# Editing a nanobody against a bacterial methylmalonyl-CoA epimerase

A lysine on a helix of bacterial methylmalonyl-CoA epimerase offered this nanobody two things to hold: a positive tip and a long hydrocarbon stem.

Target sequence: MLNGLDHIGIAVADLEQAVPLWLKITGGKLVHREIVASQKVEVAVIEIGSLHVELLRGVSDDSPIAKFIAARGAGIHHIALRSTAAQEELDRLKQTGVRLIDETVRTGAEDSRVGFIHPKSVEGVLLEVVEPGHK

Starting nanobody: QVQLQESGGGSVQAGGSLRLSCVASGSIDDTDFLDWYRQAPGKQRELVAGILGEDRTIYGDFVKGRFTISRDNAKNTVYLQMDSLKPEDTAVYYCAAGDIWIAREDYVYWGHGTQVTVSS

A model of the two together, with the target as the first chain:
């Protein structure tokens, strides 16, 4: 079962510029920073009350985030919805006929389990199903 | 599913030119990029040039204006014009296609590759 908003992912060209700007504007706090090698991204997690914003930078020119920015510009990349059982949600969604990017969960930030639904199934919005990592 | 076939490789003297072609077939409307990569023996694959989204082009730093990527949508073909070739440009050149949303290498479609050899 999907159970609320986990985070919003924002594609940015430069974390050294974006993080201070977001902290200044939102009054939030930087709670995590990580390179997710399997996704070729560096993520900075900003907590704003109960909201998490993930600022995402491509670590290389072939990173999906770098390509996204080159093609579409910096901005909102995805909306992530929380689940306690991400693989079960992907299996259920596969049976509904939606177009999955991931049929099997993969590792995301903070040792989470994640999978993406292709934007063509969801009005041009990239949706992520995320099972948060254990502490 | 996208299928890619490269052509136009070969041997050339330094300073010469070659034009590579990549014909894409299958479900190409599902791809958001068409790129050229190269791989020399013992080196990692590196981006040479790409067309992203609505014809936005990118080039690897080593290109320095010597190569030009272009696309003929009517023929589903991407070209790489390579001028002022150097011996360090010797590599297998690959066409690649995929979706800017997907961060996994196994969802990128690759061609078979075409050899480019530049002699001194």
């Amino acid at each position: 079962m999907l159970n609320g908003l986990d985070h919003i992912g924002i594609a940015v060209a430069d974390l050294e510029q974006a993080v201070p700007l977001w902290l200044k504007i939102t009054g939030g706090k930087l709670v995590h920073r990580e390179i997710v090698a399997s996704q070729k991204v560096e993520v900075a997690v900003i907590e704003i009350g109960s909201l998490h914003v993930e600022l995402l930078r491509g670590v290389s020119d072939d990173s999906p985030i770098a390509k996204f920015i080159a093609a579409r510009g910096a901005g909102i990349h995805h909306i992530a919805l929380r689940s306690t059982a991400a693989q079960e949600e992907l299996d259920r969604l596969k049976q509904t006929g939606v177009r999955l990017i991931d049929e099997t969960v993969r590792t995301g930030a903070e040792d989470s389990r994640v999978g993406f639904i292709h934007p063509k199934s969801v009005e041009g919005v990239l949706l992520e199903v995320v099972e948060p990592g254990h502490k | 599913q996208v299928q890619l076939q490269e052509s136009g490789g070969g041997s050339v003297q330094a300073g010469g030119s070659l034009r590579l072609s990549c014909v894409a077939s299958g479900s190409i409307d599902d791809t958001d990029f068409l790129d050229w990569y190269r791989q020399a023996p013992g080196k990692q694959r590196e981006l040479v040039a790409g067309i992203l989204g609505e014809d936005r082009t990118i080039y690897g730093d080593f290109v320095k204006g010597r190569f030009t990527i272009s696309r003929d949508n009517a023929k589903n073909t991407v070209y790489l014009q390579m001028d002022s070739l150097k011996p360090e440009d010797t590599a297998v050149y690959y066409c690649a296609a995929g979706d800017i949303w997907i961060a996994r290498e196994d969802y990128v479609y690759w061609g078979h590759g075409t050899q480019v050899t530049v002699s001194s």

Residues are numbered sequentially along each chain, not by an antibody scheme. All structures were modelled and all binding effects predicted from those models, with nothing measured.

That lysine was target K67. At the start, the binder met it with a salt bridge from D35, a hydrogen bond from Y37, and packing from F33, L52 and I100. In the binder's CDR3, W101 lay among target F68, R72, H77, P119 and L126, while the following residues reached toward target I101, Q39, P64, R106 and K40. A script chose the edits, making each candidate from the best so far, here called the working design.

## Candidate 1

T31→D + D32→I in CDR1, together with G98→S in CDR3, left predicted affinity about the same. None of the original residues had a steady target contact. Binder S98 gained a hydrogen bond to target K67, but binder Y37 lost its own, perhaps an even trade. The new D31 only grazed target R72 and K120, and I32 made no lasting contact. The starting design stayed.

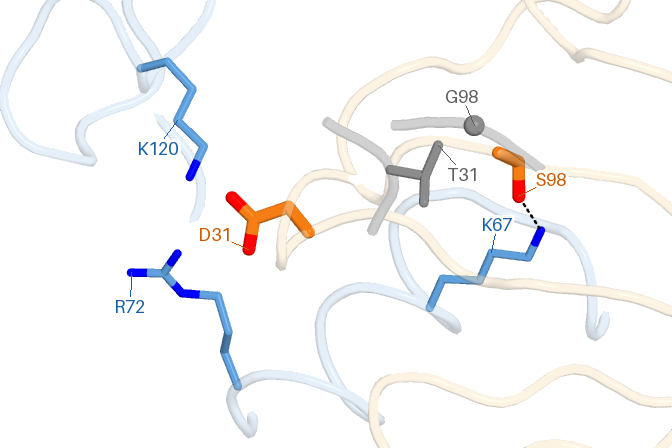
T31→D and G98→S near target K67, R72 and K120, with the old binder laid onto the new pose, old side chains gray, new ones orange and target residues blue. Here and below, any dashes link polar atoms that lie close in one sampled model; only those that persist from model to model count as bonds in the text.

## Candidate 2

T31→D alone was also computed to be neutral. The aspartate brushed target H118 and K120, where the threonine had held nothing steadily. The salt bridge to target R99 passed from binder D30 to D29, so the extra acid seemed to accompany a reshuffle more than an addition. It was not kept.

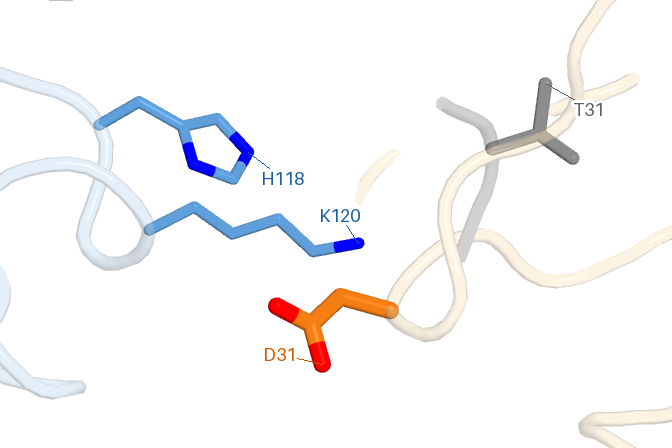
T31→D beside target H118 and K120, with the old binder laid onto the new pose.

## Candidate 3

R56→F + A103→S came out behind in the prediction and was dropped. In CDR2, binder R56 had hydrogen-bonded to the backbone of target A70, and in CDR3, A103 had rested against target Q39 and P64. Phenylalanine cannot donate that bond, and serine makes a nonpolar contact more polar. With no reliable pose, neither edit could be singled out.

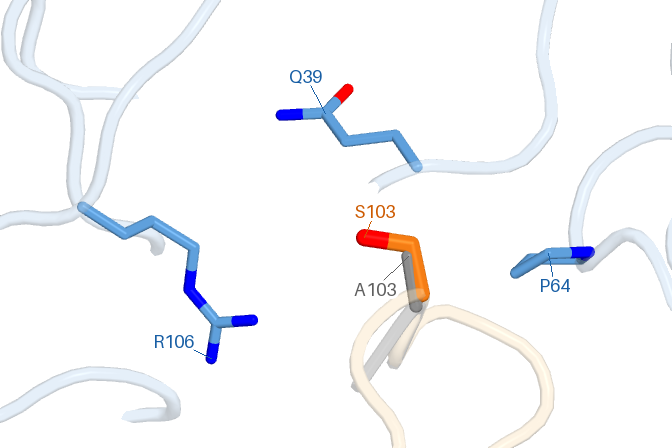
A103→S with target Q39, P64 and R106.

## Candidate 4

With R56→I, predicted affinity was higher. The binder gave up its hydrogen bond to the backbone of target A70 and instead packed against A70 and A71. Alanines on a helix present a small nonpolar surface, which a compact, branched side chain probably covered better than a flexible charged one. In the framework, binder Y37 moved its hydrogen bond from target K67 to D62, and binder L47 settled against that same aspartate. This became the working design.

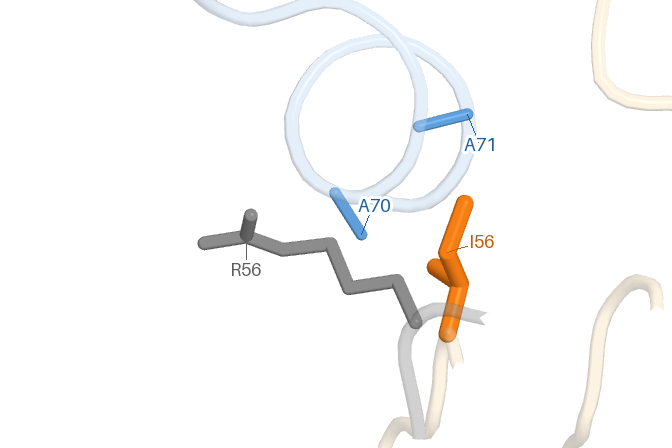
R56→I beside target A70 and A71.

## Candidate 5

F33→E + I102→K was predicted to diminish binding sharply. Binder F33, in CDR1, had lain against target K67, and binder I102, in CDR3, against target I101 and F116. Both edits put charge where nonpolar side chains had been packing, a plausible cost, although the model gave no dependable pose to confirm it. Both were discarded.

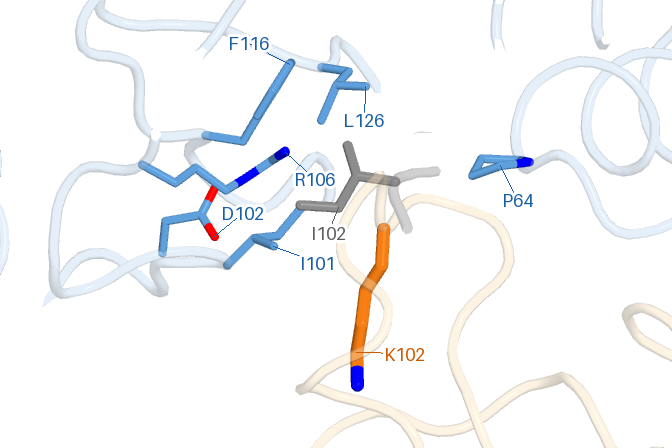
I102→K among target P64, I101, D102, R106, F116 and L126.

## Candidate 6

D29→L + D99→N + A103→P was computed to be strongly unfavorable and was set aside. Binder D29 had paired with target R99, while binder D99 only skimmed target P64 and K67. Binder A103 had contacted target Q39, K40 and P64 and made a backbone hydrogen bond to target R106. Leucine cannot keep a salt bridge, and proline may have strained CDR3, but the new pose was too uncertain to apportion blame.

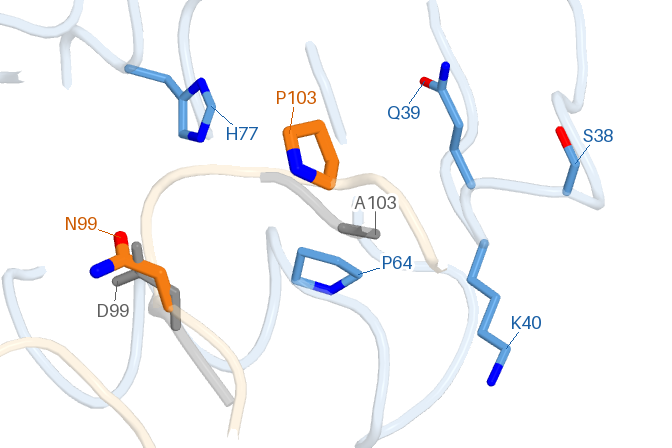
A103→P and D99→N with target S38, Q39, K40, P64 and H77.

## Candidate 7

D35→W + A103→Q came out far behind in the prediction. The first edit replaced the binder's salt-bridge partner for target K67 with a bulky ring. The second put a longer, polar side chain where alanine had met target Q39, K40 and P64. Losing the charge pair was a reasonable suspect, though no trustworthy pose emerged. The working design stood.

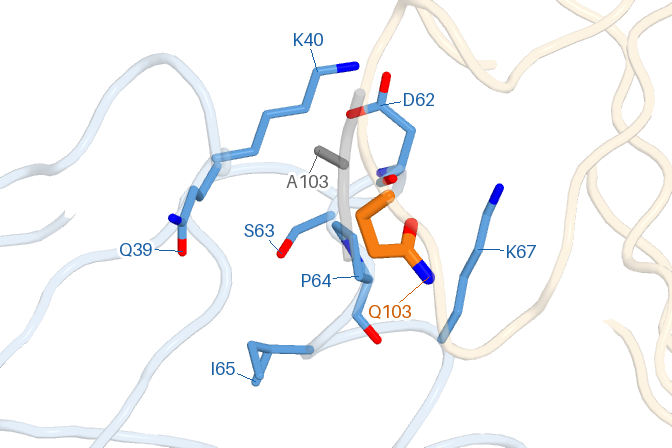
A103→Q near target Q39, K40, P64, I65 and K67, with the variant laid onto the earlier design's pose.

## Candidate 8

F33→W on its own was expected to hurt. The larger ring kept the contact with target K67 and reached A70, and binder D99 gained a hydrogen bond to target H118. However, binder I100 came away from target K67 and F68, and binder W101 lost a backbone hydrogen bond to target H77. In this setting, added bulk in CDR1 may have unsettled CDR3. The edit was not retained.

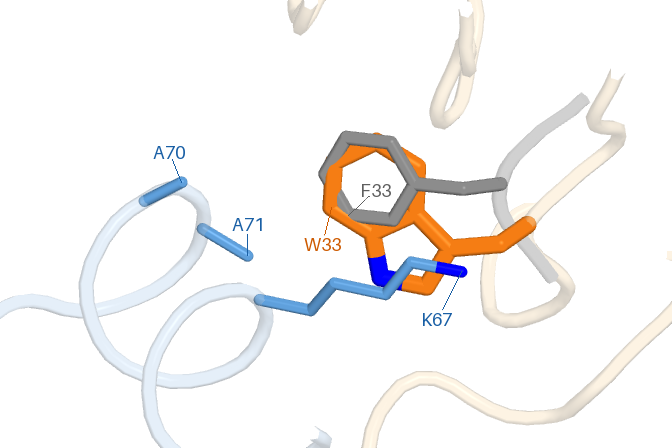
F33→W against target K67, A70 and A71.

## Candidate 9

Predicted affinity was much lower with F33→W + E54→D + A103→Y, and none was adopted. Binder E54, in CDR2, had no steady contact to lose. The other edits enlarged side chains that already touched the target, at K67 and at Q39, K40 and P64 respectively. Since tryptophan alone had cost less, crowding by the tyrosine was a possible addition, but there was no reliable pose to inspect.

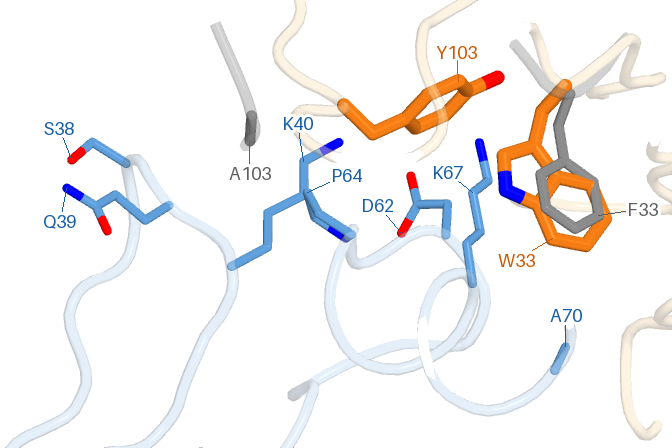
A103→Y and F33→W near target Q39, K40, P64, K67 and A70, with the variant laid onto the earlier design's pose.

## Candidate 10

D29→T + F33→H + D99→V was expected to hurt badly. It removed the binder acid paired with target R99, made the ring against target K67 smaller and more polar, and took away another acid lying loosely by target P64 and K67. Less negative charge might suit this lysine- and arginine-rich surface poorly, but the complex could not be placed with confidence. The working design was unchanged.

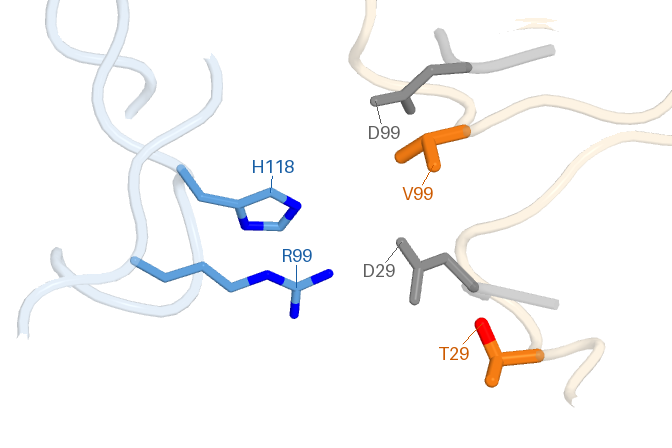
D29→T and D99→V near target R99 and H118, with the variant laid onto the earlier design's pose.

## Candidate 11

E54→R + A103→L + R104→D came out ahead in the prediction, with a shifted pose. Binder residue 54 still made no steady contact. Binder L103 kept alanine's contacts with target Q39 and P64 and extended to I65 and H77, though the contact with target K40 and the backbone bond to target R106 went.

Binder R104 had bonded to target D102 and the backbone of target I101, but at the price of lying against the positive target R106. The aspartate turned that repulsion into a salt bridge. Binder E105 also paired with target K40. Both deeper packing and better charge matching could have contributed, and all three edits were carried forward.

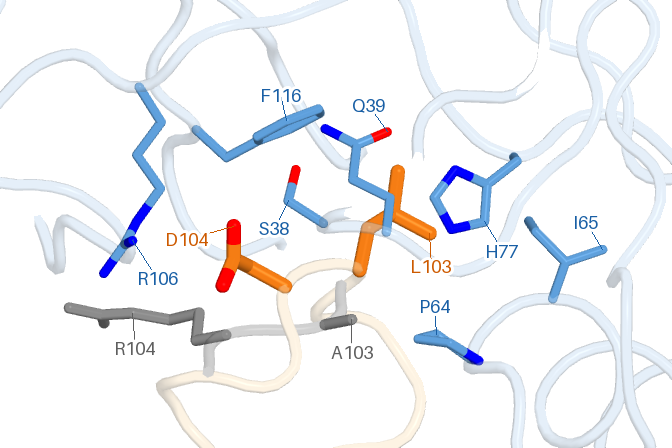
A103→L and R104→D with target Q39, P64, I65, H77, R106 and F116.

## Candidate 12

T31→D + D104→R + E105→D was computed to be unfavorable and was not kept. Binder D31 found a salt bridge to target R72, but R104 once more faced the like charge of target R106, despite pairing with target D102. The shorter binder D105 lost glutamate's salt bridge to target K40 and its backbone hydrogen bond with target S38. The CDR3 losses apparently outweighed the CDR1 gain.

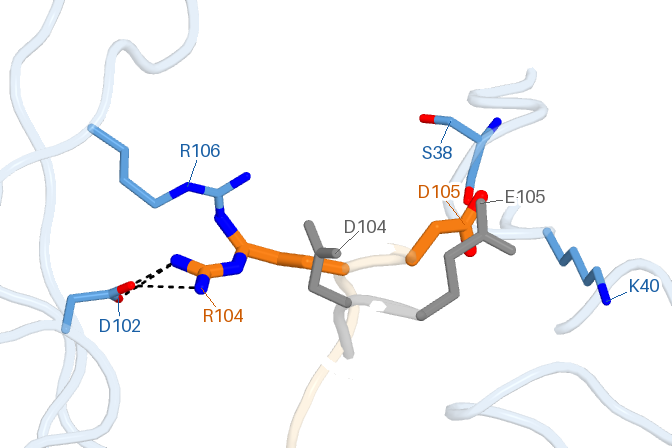
D104→R and E105→D with target S38, K40, D102 and R106.

## Candidate 13

D104→R alone lowered predicted affinity, so the aspartate stayed. The arginine again exchanged a salt bridge to target R106 for one to target D102 while sitting close to R106's charge, and binder Y107 lost its hydrogen bond to that same target arginine. This isolated position 104: with target residues of both signs in reach, complementing R106 appeared to matter more.

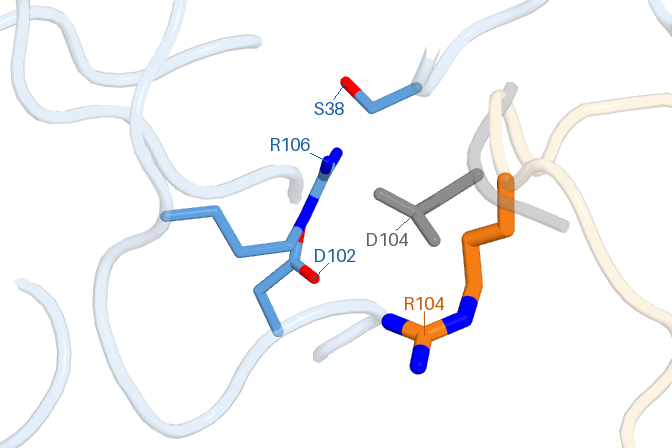
D104→R with target S38, D102 and R106.

## Candidate 14

E105→L was predicted to boost binding. The binder's glutamate had made a salt bridge with target K40 and a backbone hydrogen bond with S38, whereas leucine packed across target S38, Q39, K40 and P64. Exposed salt bridges often yield little because water competes for both partners, so covering the proline and the lysine's stem was probably worth more. The leucine joined the working design.

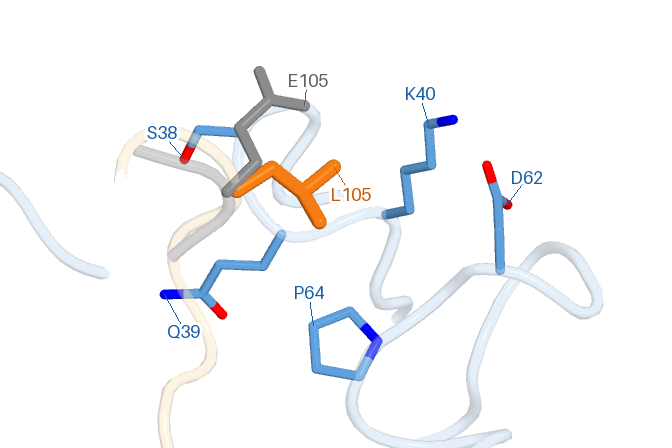
E105→L with target S38, Q39, K40, D62 and P64.

## Candidate 15

T31→D + L52→I + T57→K made no appreciable difference to the prediction. Binder residue 31 went from packing on target H118 to pairing with target R72. In CDR2, I52 packed against target K67 where leucine had only grazed A71, and residue 57 remained without a steady partner. Binder D29 and D30 lost their salt bridges to target R99 and K120, which may have cancelled the gains. The edits were left behind.

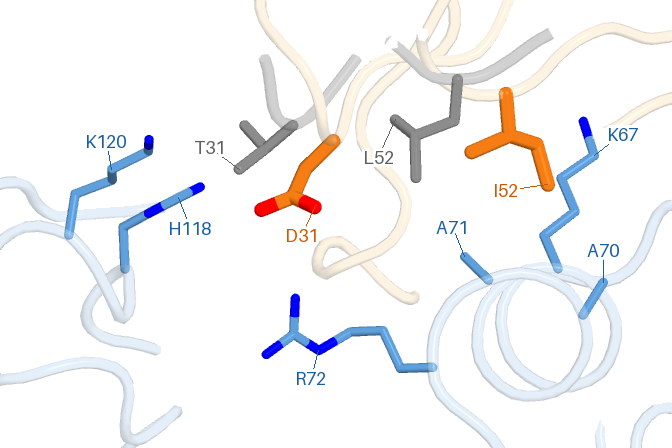
L52→I and T31→D with target K67, A70, A71, R72, H118 and K120.

## Candidate 16

T31→D + F33→W + L52→I was computed to be favorable, and all three were kept. Binder W33 and I52 both packed against target K67, though phenylalanine's contact with target A71 went. Binder D31 only brushed target R72 and K120, and the same CDR1 salt bridges were lost as in candidate 15.

That candidate differed in having F33 and K57, so the comparison hinted at the tryptophan without isolating it. Because tryptophan had been expected to hurt in candidate 8, any benefit probably depended on the altered neighbours or the shifted pose.

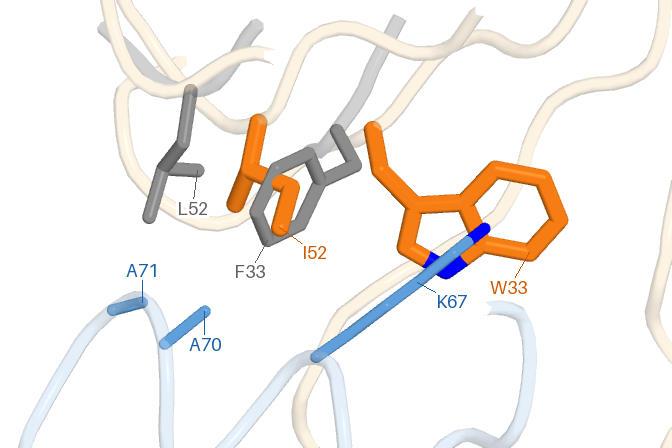
L52→I and F33→W with target K67, A70 and A71.

## Candidate 17

G98→L + V108→R, both in CDR3, came out ahead in the prediction and were adopted. Neither original residue had a steady target contact. The leucine made none either, and the arginine only just reached target D62. Elsewhere, binder I58 took over from I52 against target K67, binder L47 met target D61, and the binder's own D61 approached that like charge. These contacts did not clearly explain the gain, though replacing glycine may have steadied the loop.

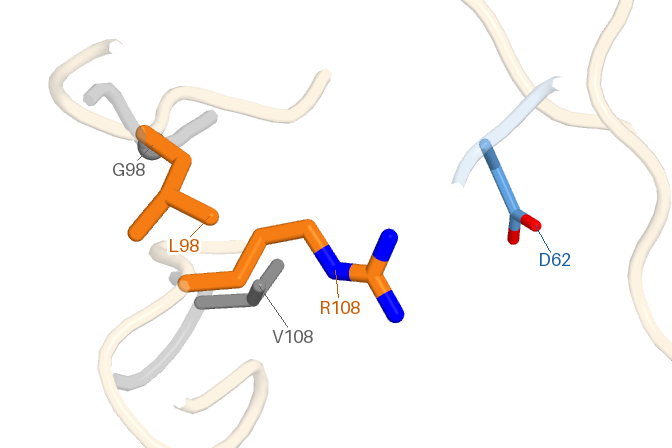
V108→R and G98→L with target D62.

## What the predictions favor

Candidate 17 was the best design overall, with a confidently modelled interface and predicted binding far stronger than at the start. It carried T31→D + F33→W + L52→I + E54→R + R56→I + G98→L + A103→L + R104→D + E105→L + V108→R.

Final nanobody: QVQLQESGGGSVQAGGSLRLSCVASGSIDDDDWLDWYRQAPGKQRELVAGIIGRDITIYGDFVKGRFTISRDNAKNTVYLQMDSLKPEDTAVYYCAALDIWILDLDYRYWGHGTQVTVSS

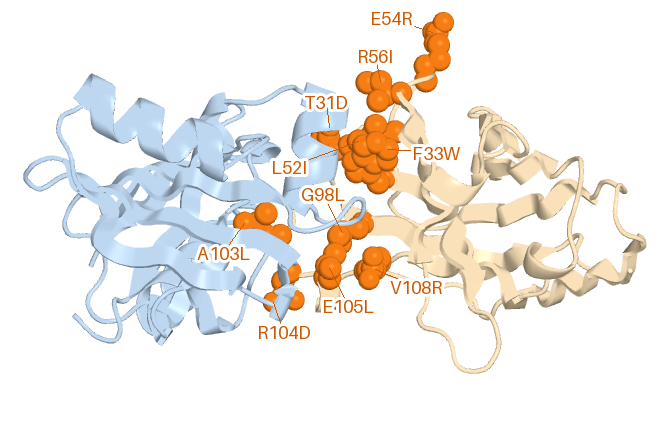
The whole final complex, with the target pale blue, the binder pale orange and side chains that differ from the start as orange spheres.

The predictions favored a largely nonpolar CDR3 with well-placed acids. Binder I100 and W101 covered target F68 and R72, and I102 met target I101, though none was edited alone. Leucine at binder position 103 lay against target Q39, I65, H77 and F116. Serine, proline, glutamine and tyrosine there appeared only in candidates that fell behind, always alongside other edits.

Single edits gave the firmest preferences: isoleucine at binder position 56 against the target's helical alanines, aspartate at 104 facing target R106, and leucine at 105 over target K40 and P64. Target K67 was best served by an acid at binder position 35 and an aromatic at 33, with the preferred ring size depending on context.

Arginine at binder position 104, beside target R106, was the clearest thing to avoid. More tentatively, the predictions disfavored putting charge at binder positions 33 and 102 or stripping the acids from 29, 35 and 99, changes seen only in combinations that lost a reliable pose.